Substitutions in a minibinder against a pentapeptide repeat protein

An arginine, with its long aliphatic stem and positively charged tip, stands at one end of a helical patch on a pentapeptide repeat-containing protein from Clostridium botulinum. This patch and the loops beside it form the site for a 90-residue minibinder. All structures and binding effects here are computed, and experiment might not bear them out.

The target sequence is MMKKDFSAVNLMDSVLEGSDLTTSFFKSSSLSNVKFDGSNLAGATFTASDLKAASFRNCTLDNASFKSSDLARACFDGLTLRGVVFDKSNLKDASFKGTILKDVSFKYSDVKRAIFDGATMDRITYAILKNNNAILTNIIIVQ

The starting binder is DEDEERVERFLRRFGLRRLLRRFRRMSREEKREFIELMAYFLDEDDEEDLAEFLRRLNEEEEEETEEERGFSGAERYLWRAFRAYLELRQ

Here is the predicted structure of the unmutated complex.
């Protein structure tokens, strides 16, 4: 296991496609518009980071944490998210189109206008997201 | 029952009195569903974050339905989550 500490870095607008960033730390980092596409971010921590409009297409994010991060307009489309924590994050206008959500937490997050079109989730997650003004079209509910 | 008592303690601790009265009048099945939903929020490690969250909800203005008359913002939030949860019961 290789841990990399990118805390307090500025990688705004960077292209980090196809990287092995497992268990990396990006605490308090400037990562707006970063393209992580195709990267392995399992177990990565983005606490209190600026990730506005970042792209995570084709990433592995198992057990990653975005606690207290700004993810406005970030893209998670098509991912299977397992054990991911978005607690206290700003997810306004973020996209989760076609995602499969397994054991994902949105506690105290702002999901206003976040798009979950075609997403798969459990009843509790649906209730929380609906109550917090997410856009919930074509949802598939699982037990 | 231990789970029911846990939910009542939560509701009393955070001053959610109207919701507590509603909970006490729920059918057995409704109580089970409400307890399941409340487990999402009942995490000892989150108490400070939960308290801040509920306090912010009480500062927000939202239209209330007749069913929600007299609820605080925090009570309305939890009640609406519960109603949404029940709508998917099948």
């Amino acid at each position: 296991m290789m841990k990399k500490d990118f805390s307090a870095v500025n990688l705004m607008d960077s292209v980090l496609e196809g990287s092995d960033l497992t268990t990396s730390f990006f605490k308090s980092s400037s990562l707006s518009n970063v393209k992580f596409d195709g990267s392995n971010l399992a177990g990565a921590t983005f606490t209190a980071s600026d990730l506005k409009a970042a792209s995570f297409r084709n990433c592995t994010l198992d057990n990653a944490s975005f606690k207290s991060s700004d993810l406005a307009r970030a893209c998670f489309d098509g991912l299977t998210l397992r054990g991911v924590v978005f607690d206290k994050s700003n997810l306004k206008d973020a996209s989760f189109k076609g995602t499969i959500l397994k054991d994902v937490s949105f506690k105290y997050s702002d999901v206003k206008r976040a798009i979950f079109d075609g997403a798969t989730m459990d009843r509790i997650t649906y209730a929380i997201l609906k109550n917090n003004n997410a856009i919930l079209t074509n949802i598939i509910i699982v037990q | 029952d231990e789970d029911e008592e846990r939910v009542e303690r939560f509701l009393r601790r955070f001053g959610l009195r109207r919701l507590l009265r509603r909970f006490r009048r729920m059918s057995r099945e409704e109580k089970r569903e409400f307890i399941e939903l409340m487990a999402y929020f009942l995490d000892e490690d989150d108490e400070e974050d939960l308290a801040e969250f509920l306090r912010r909800l009480n500062e927000e203005e939202e239209e209330e339905t007749e069913e929600e008359r007299g609820f605080s913002g925090a009570e309305r939030y939890l009640w609406r989550a519960f109603r949404a949860y029940l709508e998917l019961r099948q």

The arginine is target R123. In the starting model, it forms a salt bridge with binder E33, while binder Y77, A81, A84, Y85 and L88 line a helix that lies along the target from N132 back to R123. Binder Y40 and F41 rest against target I128, and binder D49, L50 and F53 meet target Y108. Every substitution is in the binder, and each candidate is compared with the current lead, initially the starting design.

The first candidate is L88S, and predicted affinity is higher. Leucine packs against target R123, Y126 and I141 and bonds to R123 through its backbone. Serine gives up I141 but offers R123 a side-chain hydrogen bond, and binder R89 now touches that arginine too. A small polar group seems to suit the charged neighbor. L88S becomes the current lead.

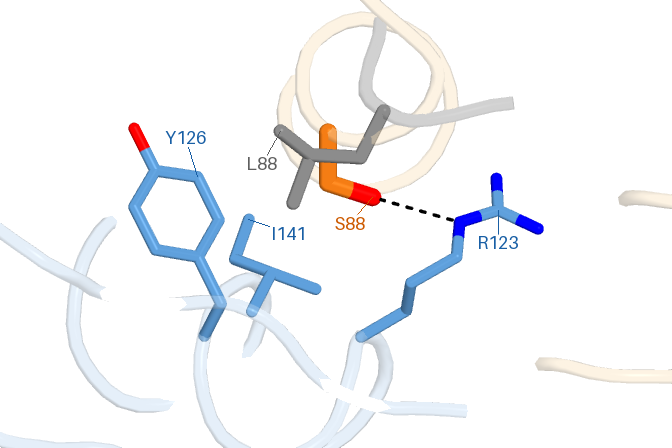
L88S beside target R123, Y126 and I141, with the old side chain gray, the new one orange and target residues blue. Here and below, any dashes link polar atoms that lie close in one sampled model; the discussion ignores those that don't recur across predictions.

With Y85F, the modelled interaction gets stronger. Removing the hydroxyl costs a hydrogen bond to target R123, but the backbone bond and the packing on R123, I124 and A127 remain. The ring is probably what counts on this largely nonpolar surface, where a hydroxyl may not repay the cost of shedding water. The substitution is carried forward.

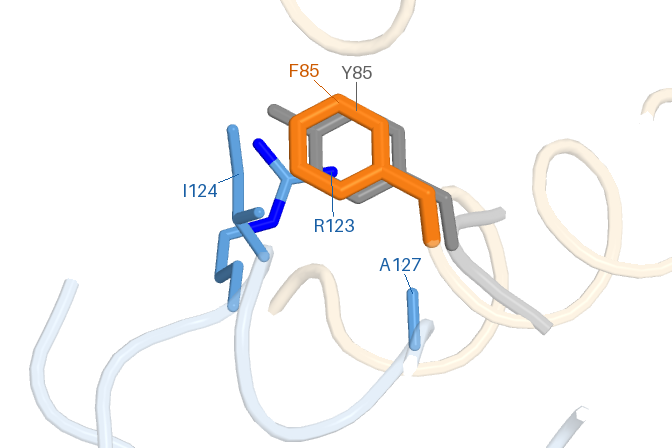
Y85F with target R123, I124 and A127.

Y77S makes predicted affinity much lower. Tyrosine packs against target N131 and N132 and hydrogen bonds with both, whereas serine manages only a bond to N131. Its hydroxyl apparently cannot replace the reach and surface of the ring, so Y77 stays.

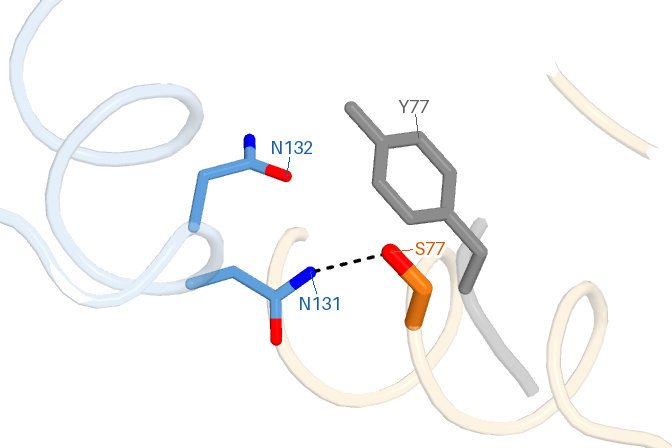
Y77S with target N131 and N132.

D49E leaves the modelled interaction essentially unchanged. Either acid forms a salt bridge with target K88, although the longer glutamate here loses the packing on K88 and Y108. The shared charge may matter more than the length. The current lead keeps D49.

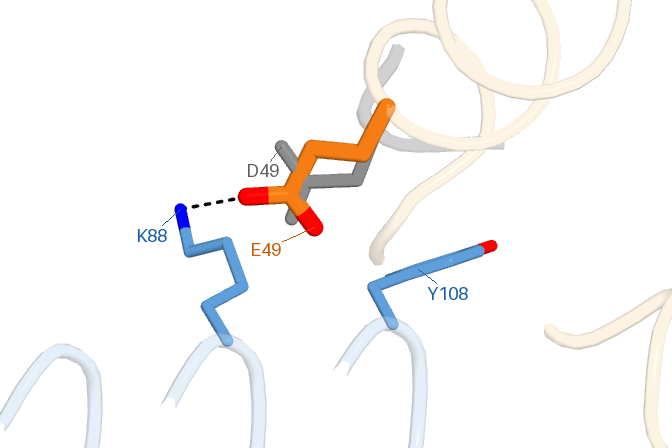
D49E with target K88 and Y108.

For D49E + A84R + S88T, predicted affinity is higher. E49 retains both the salt bridge and the packing of aspartate. R84 extends alanine's contacts with target A127 and K130 to N131, and T88 keeps the hydrogen bond to R123 while its extra methyl group plausibly restores contact with I141. Elsewhere, binder E87 trades a salt bridge with target K130 for a hydrogen bond to Y126, D46 loses its bridge to target K107, and L50 eases away from Y108. The gain cannot be assigned to one substitution, and all three enter the current lead.

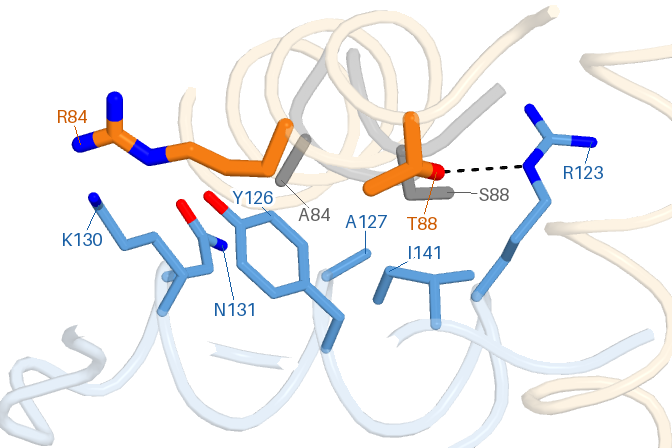
S88T and A84R with target R123, Y126, A127, K130, N131 and I141.

The next candidate, L37F + E49D + S72G, gives a weaker modelled interaction. F37 makes a new contact with target I124, D49 has the same partners as E49, and position 72 remains out of steady contact. Binder Y77 loses its packing on N131 and E87 its bond to Y126, although D46 gains contacts. The larger ring or the more flexible glycine loop could disturb the binder, but their effects are not separated. None is kept.

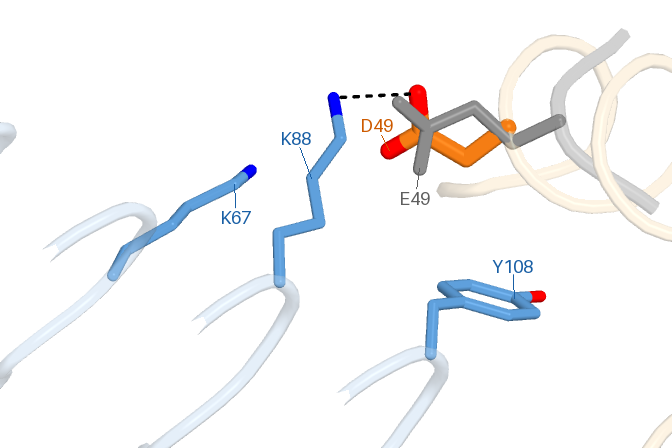
E49D with target K67, K88 and Y108.

Predicted affinity is lower with T88Y. The ring touches target R123, Y126 and I141, as threonine does, but the hydrogen bond to R123 disappears. Binder A81 and F85 also lose contacts with N131 and A127, respectively, suggesting that the bulk nudges the helix away. T88 is retained.

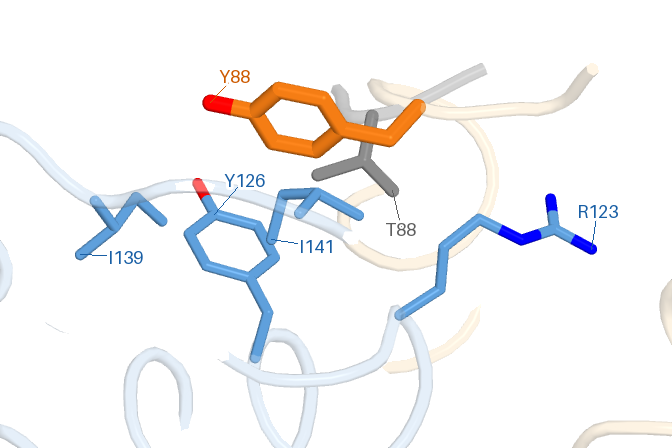
T88Y with target R123, Y126, I139 and I141.

F85E makes the modelled interaction much weaker. Of phenylalanine's partners, target R123, I124 and A127, glutamate keeps only I124. An acid might look attractive near an arginine, yet no salt bridge forms, and the charge probably sits poorly on the surface the ring covered. The candidate is set aside.

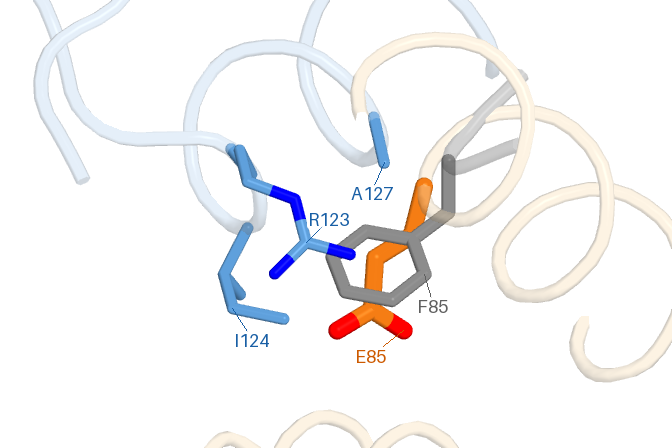
F85E with target R123, I124 and A127.

E36D + F53Y + F85V has lower predicted affinity. Position 36 only grazes the target with either acid, and Y53 meets Y108 as F53 does. Valine preserves the backbone bond to target R123 and the contacts with I124 and A127, but no longer packs on the arginine. That loss is a plausible cause, though the other substitutions may contribute. The current lead stands.

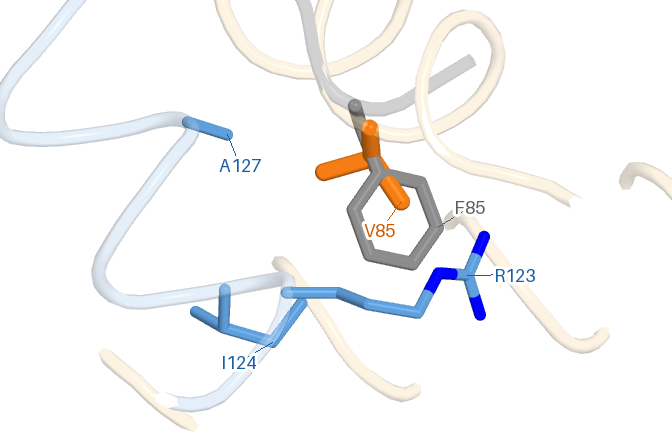
F85V with target R123, I124 and A127.

The modelled interaction gets weaker with R84T. Threonine still touches target A127 and K130, adds Y126 and replaces packing on N131 with a hydrogen bond. However, binder Y77 and A81 also stop packing on N131, and E87 loses its bond to Y126. The long arginine may support a better seating of the whole helix, and it stays.

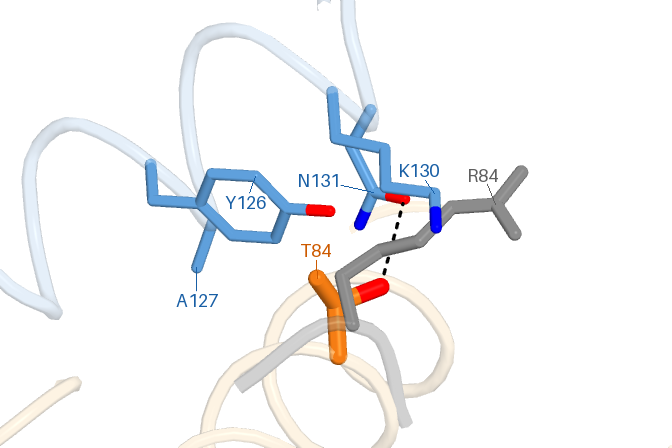
R84T with target Y126, A127, K130 and N131.

A81I also brings predicted affinity lower. Alanine touches only target N131, while isoleucine reaches A127 and I128 as well. In exchange, binder F41 loses I128, Y77 loses its backbone bond to N131, and E49 leaves Y108. The branched side chain appears to crowd a close fit, so A81 is kept.

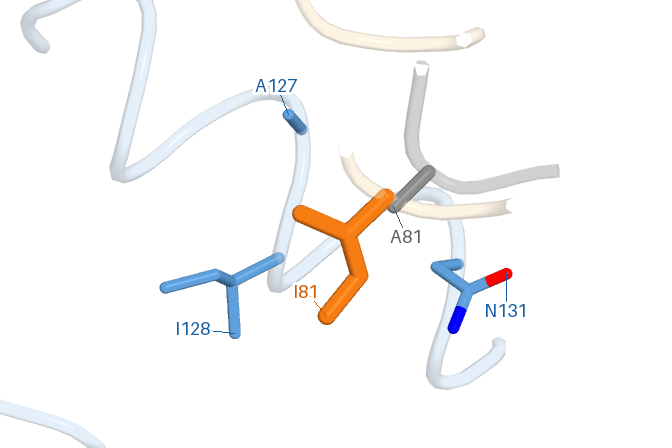
A81I with target A127, I128 and N131.

With Y77N, the modelled interaction gets far weaker. Asparagine hydrogen bonds to target N131, but all contact with N132 and the packing on N131 are gone. As with serine, polarity alone seems insufficient without the ring. Y77 remains in the current lead.

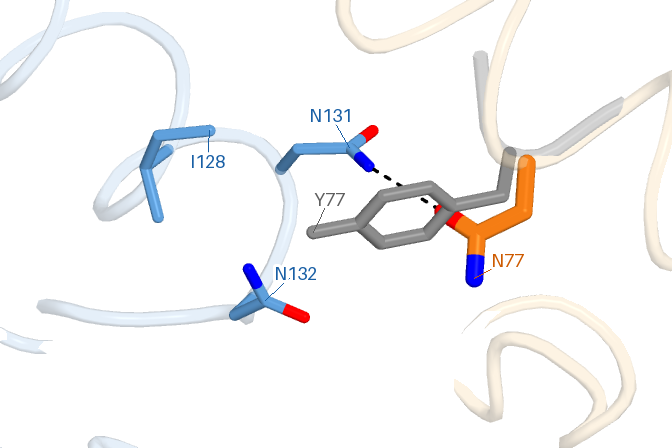
Y77N with target I128, N131 and N132.

L50Q gives much lower predicted affinity. Both side chains merely brush target Y108, so their direct contacts do not explain the drop. Farther away, binder F85 loses A127, T88 loses I141 and E87 loses Y126. Leucine may help hold the binder's helices in place, a job poorly suited to polar glutamine. The substitution is dropped.

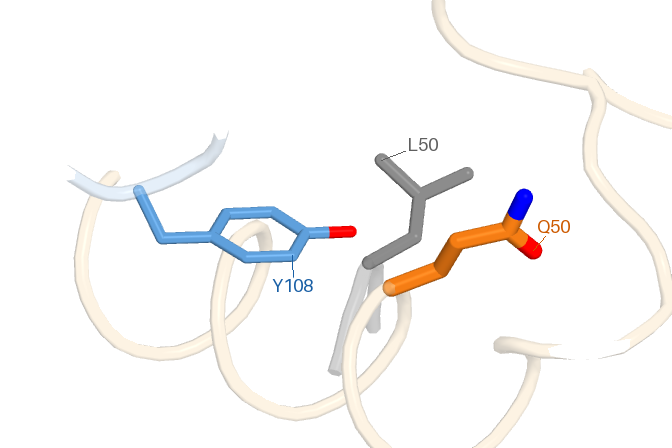
L50Q with target Y108.

F41Y makes the modelled interaction weaker. Either ring packs on target I128, and the new hydroxyl finds no hydrogen-bond partner on the target. Contacts shift elsewhere in both directions, leaving the cause uncertain, but a polar group may be unwelcome beside isoleucine. F41 stays.

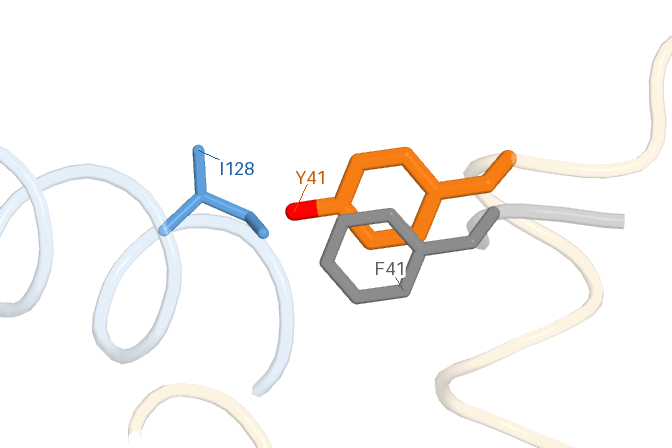
F41Y with target I128.

For F85W, predicted affinity is lower. Tryptophan maintains the backbone bond to target R123 and packs on R123 and I124, but loses A127. The larger ring system probably fits this surface less closely, and phenylalanine is retained.

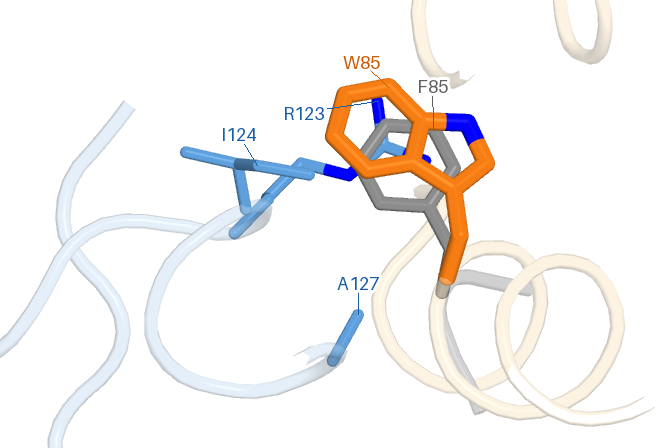
F85W with target R123, I124 and A127.

F53Y + R80Y + F85M yields a far weaker modelled interaction, with no reliable placement of the binder on the target. In the current lead, F53 packs on target Y108, R80 skims N131, and F85 covers R123, I124 and A127. The new contacts cannot be read, nor can one substitution be blamed. All three are discarded.

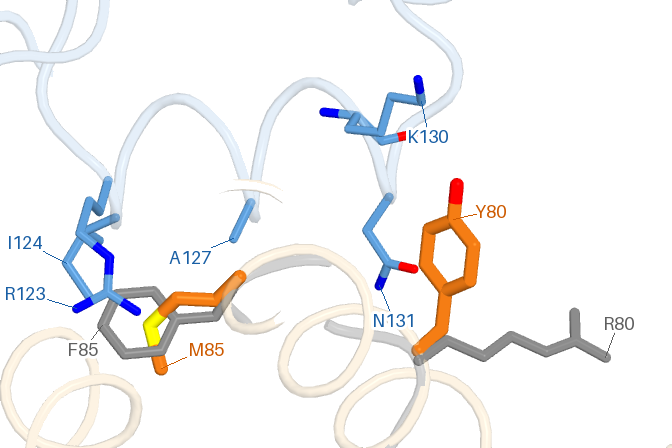
F85M and R80Y, laid onto the earlier design's pose, with target R123, I124, A127, K130 and N131.

Predicted affinity is lower with L50F. Phenylalanine packs on target Y108, which leucine hardly reaches, and binder D46 gains bonds to K107 and Y108, while E87 loses its bond to Y126. These contacts do not account well for the result. Together with L50Q, it suggests that both the shape and the nonpolar character of leucine matter. L50 is kept.

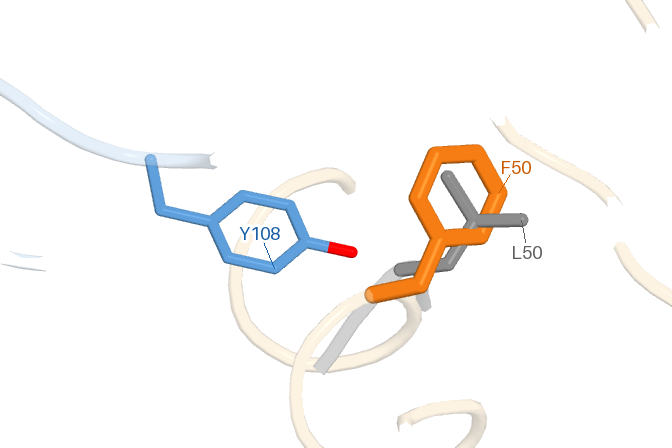
L50F with target Y108.

Y40R makes the modelled interaction much weaker. Tyrosine bonds through its backbone to target K107 and packs on K107, I124 and I128, linking the loop to the helical patch. Arginine retains only a glancing contact with K107. It probably covers the isoleucines poorly and may be repelled by the lysine, so Y40 stays.

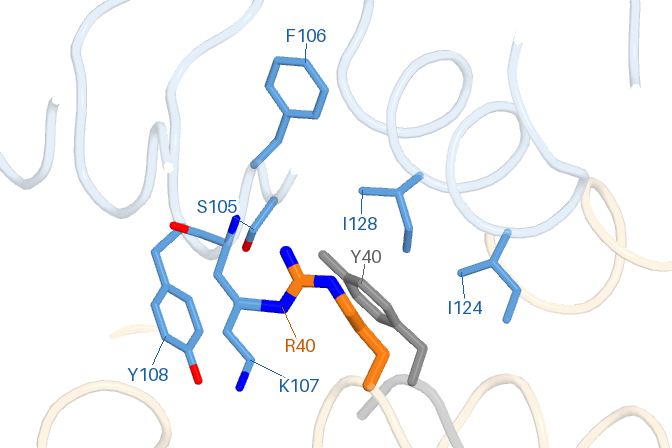
Y40R with target S105, F106, K107, Y108, I124 and I128.

The best design is therefore the current lead, carrying D49E + A84R + Y85F + L88T relative to the start. Its predicted affinity is much higher than that of the starting binder, and its interface is modelled with confidence.

Its sequence is DEDEERVERFLRRFGLRRLLRRFRRMSREEKREFIELMAYFLDEDDEEELAEFLRRLNEEEEEETEEERGFSGAERYLWRAFRRFLETRQ

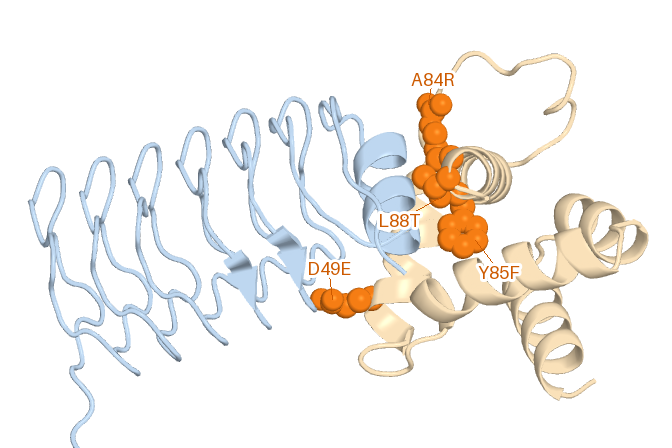
The final complex, with the target pale blue, the binder pale orange and the side chains that differ from the start as orange spheres.

For this target, the predictions favor aromatic side chains at the main packing positions of the binder: tyrosine at 40 across target K107, I124 and I128, phenylalanine at 41 against I128, tyrosine at 77 over N131 and N132, and phenylalanine at 85 against R123, I124 and A127. They favor a small hydroxyl-bearing residue at 88 to hydrogen bond with R123, alanine at 81, arginine over threonine at 84, and leucine at 50. Either acid at 49 can pair with target K88. They disfavor a charge at 40 or 85, a short polar residue at 77, an added hydroxyl at 41 or 85, glutamine at 50, and extra bulk at 50, 81, 85 or 88, even where that bulk makes new contacts.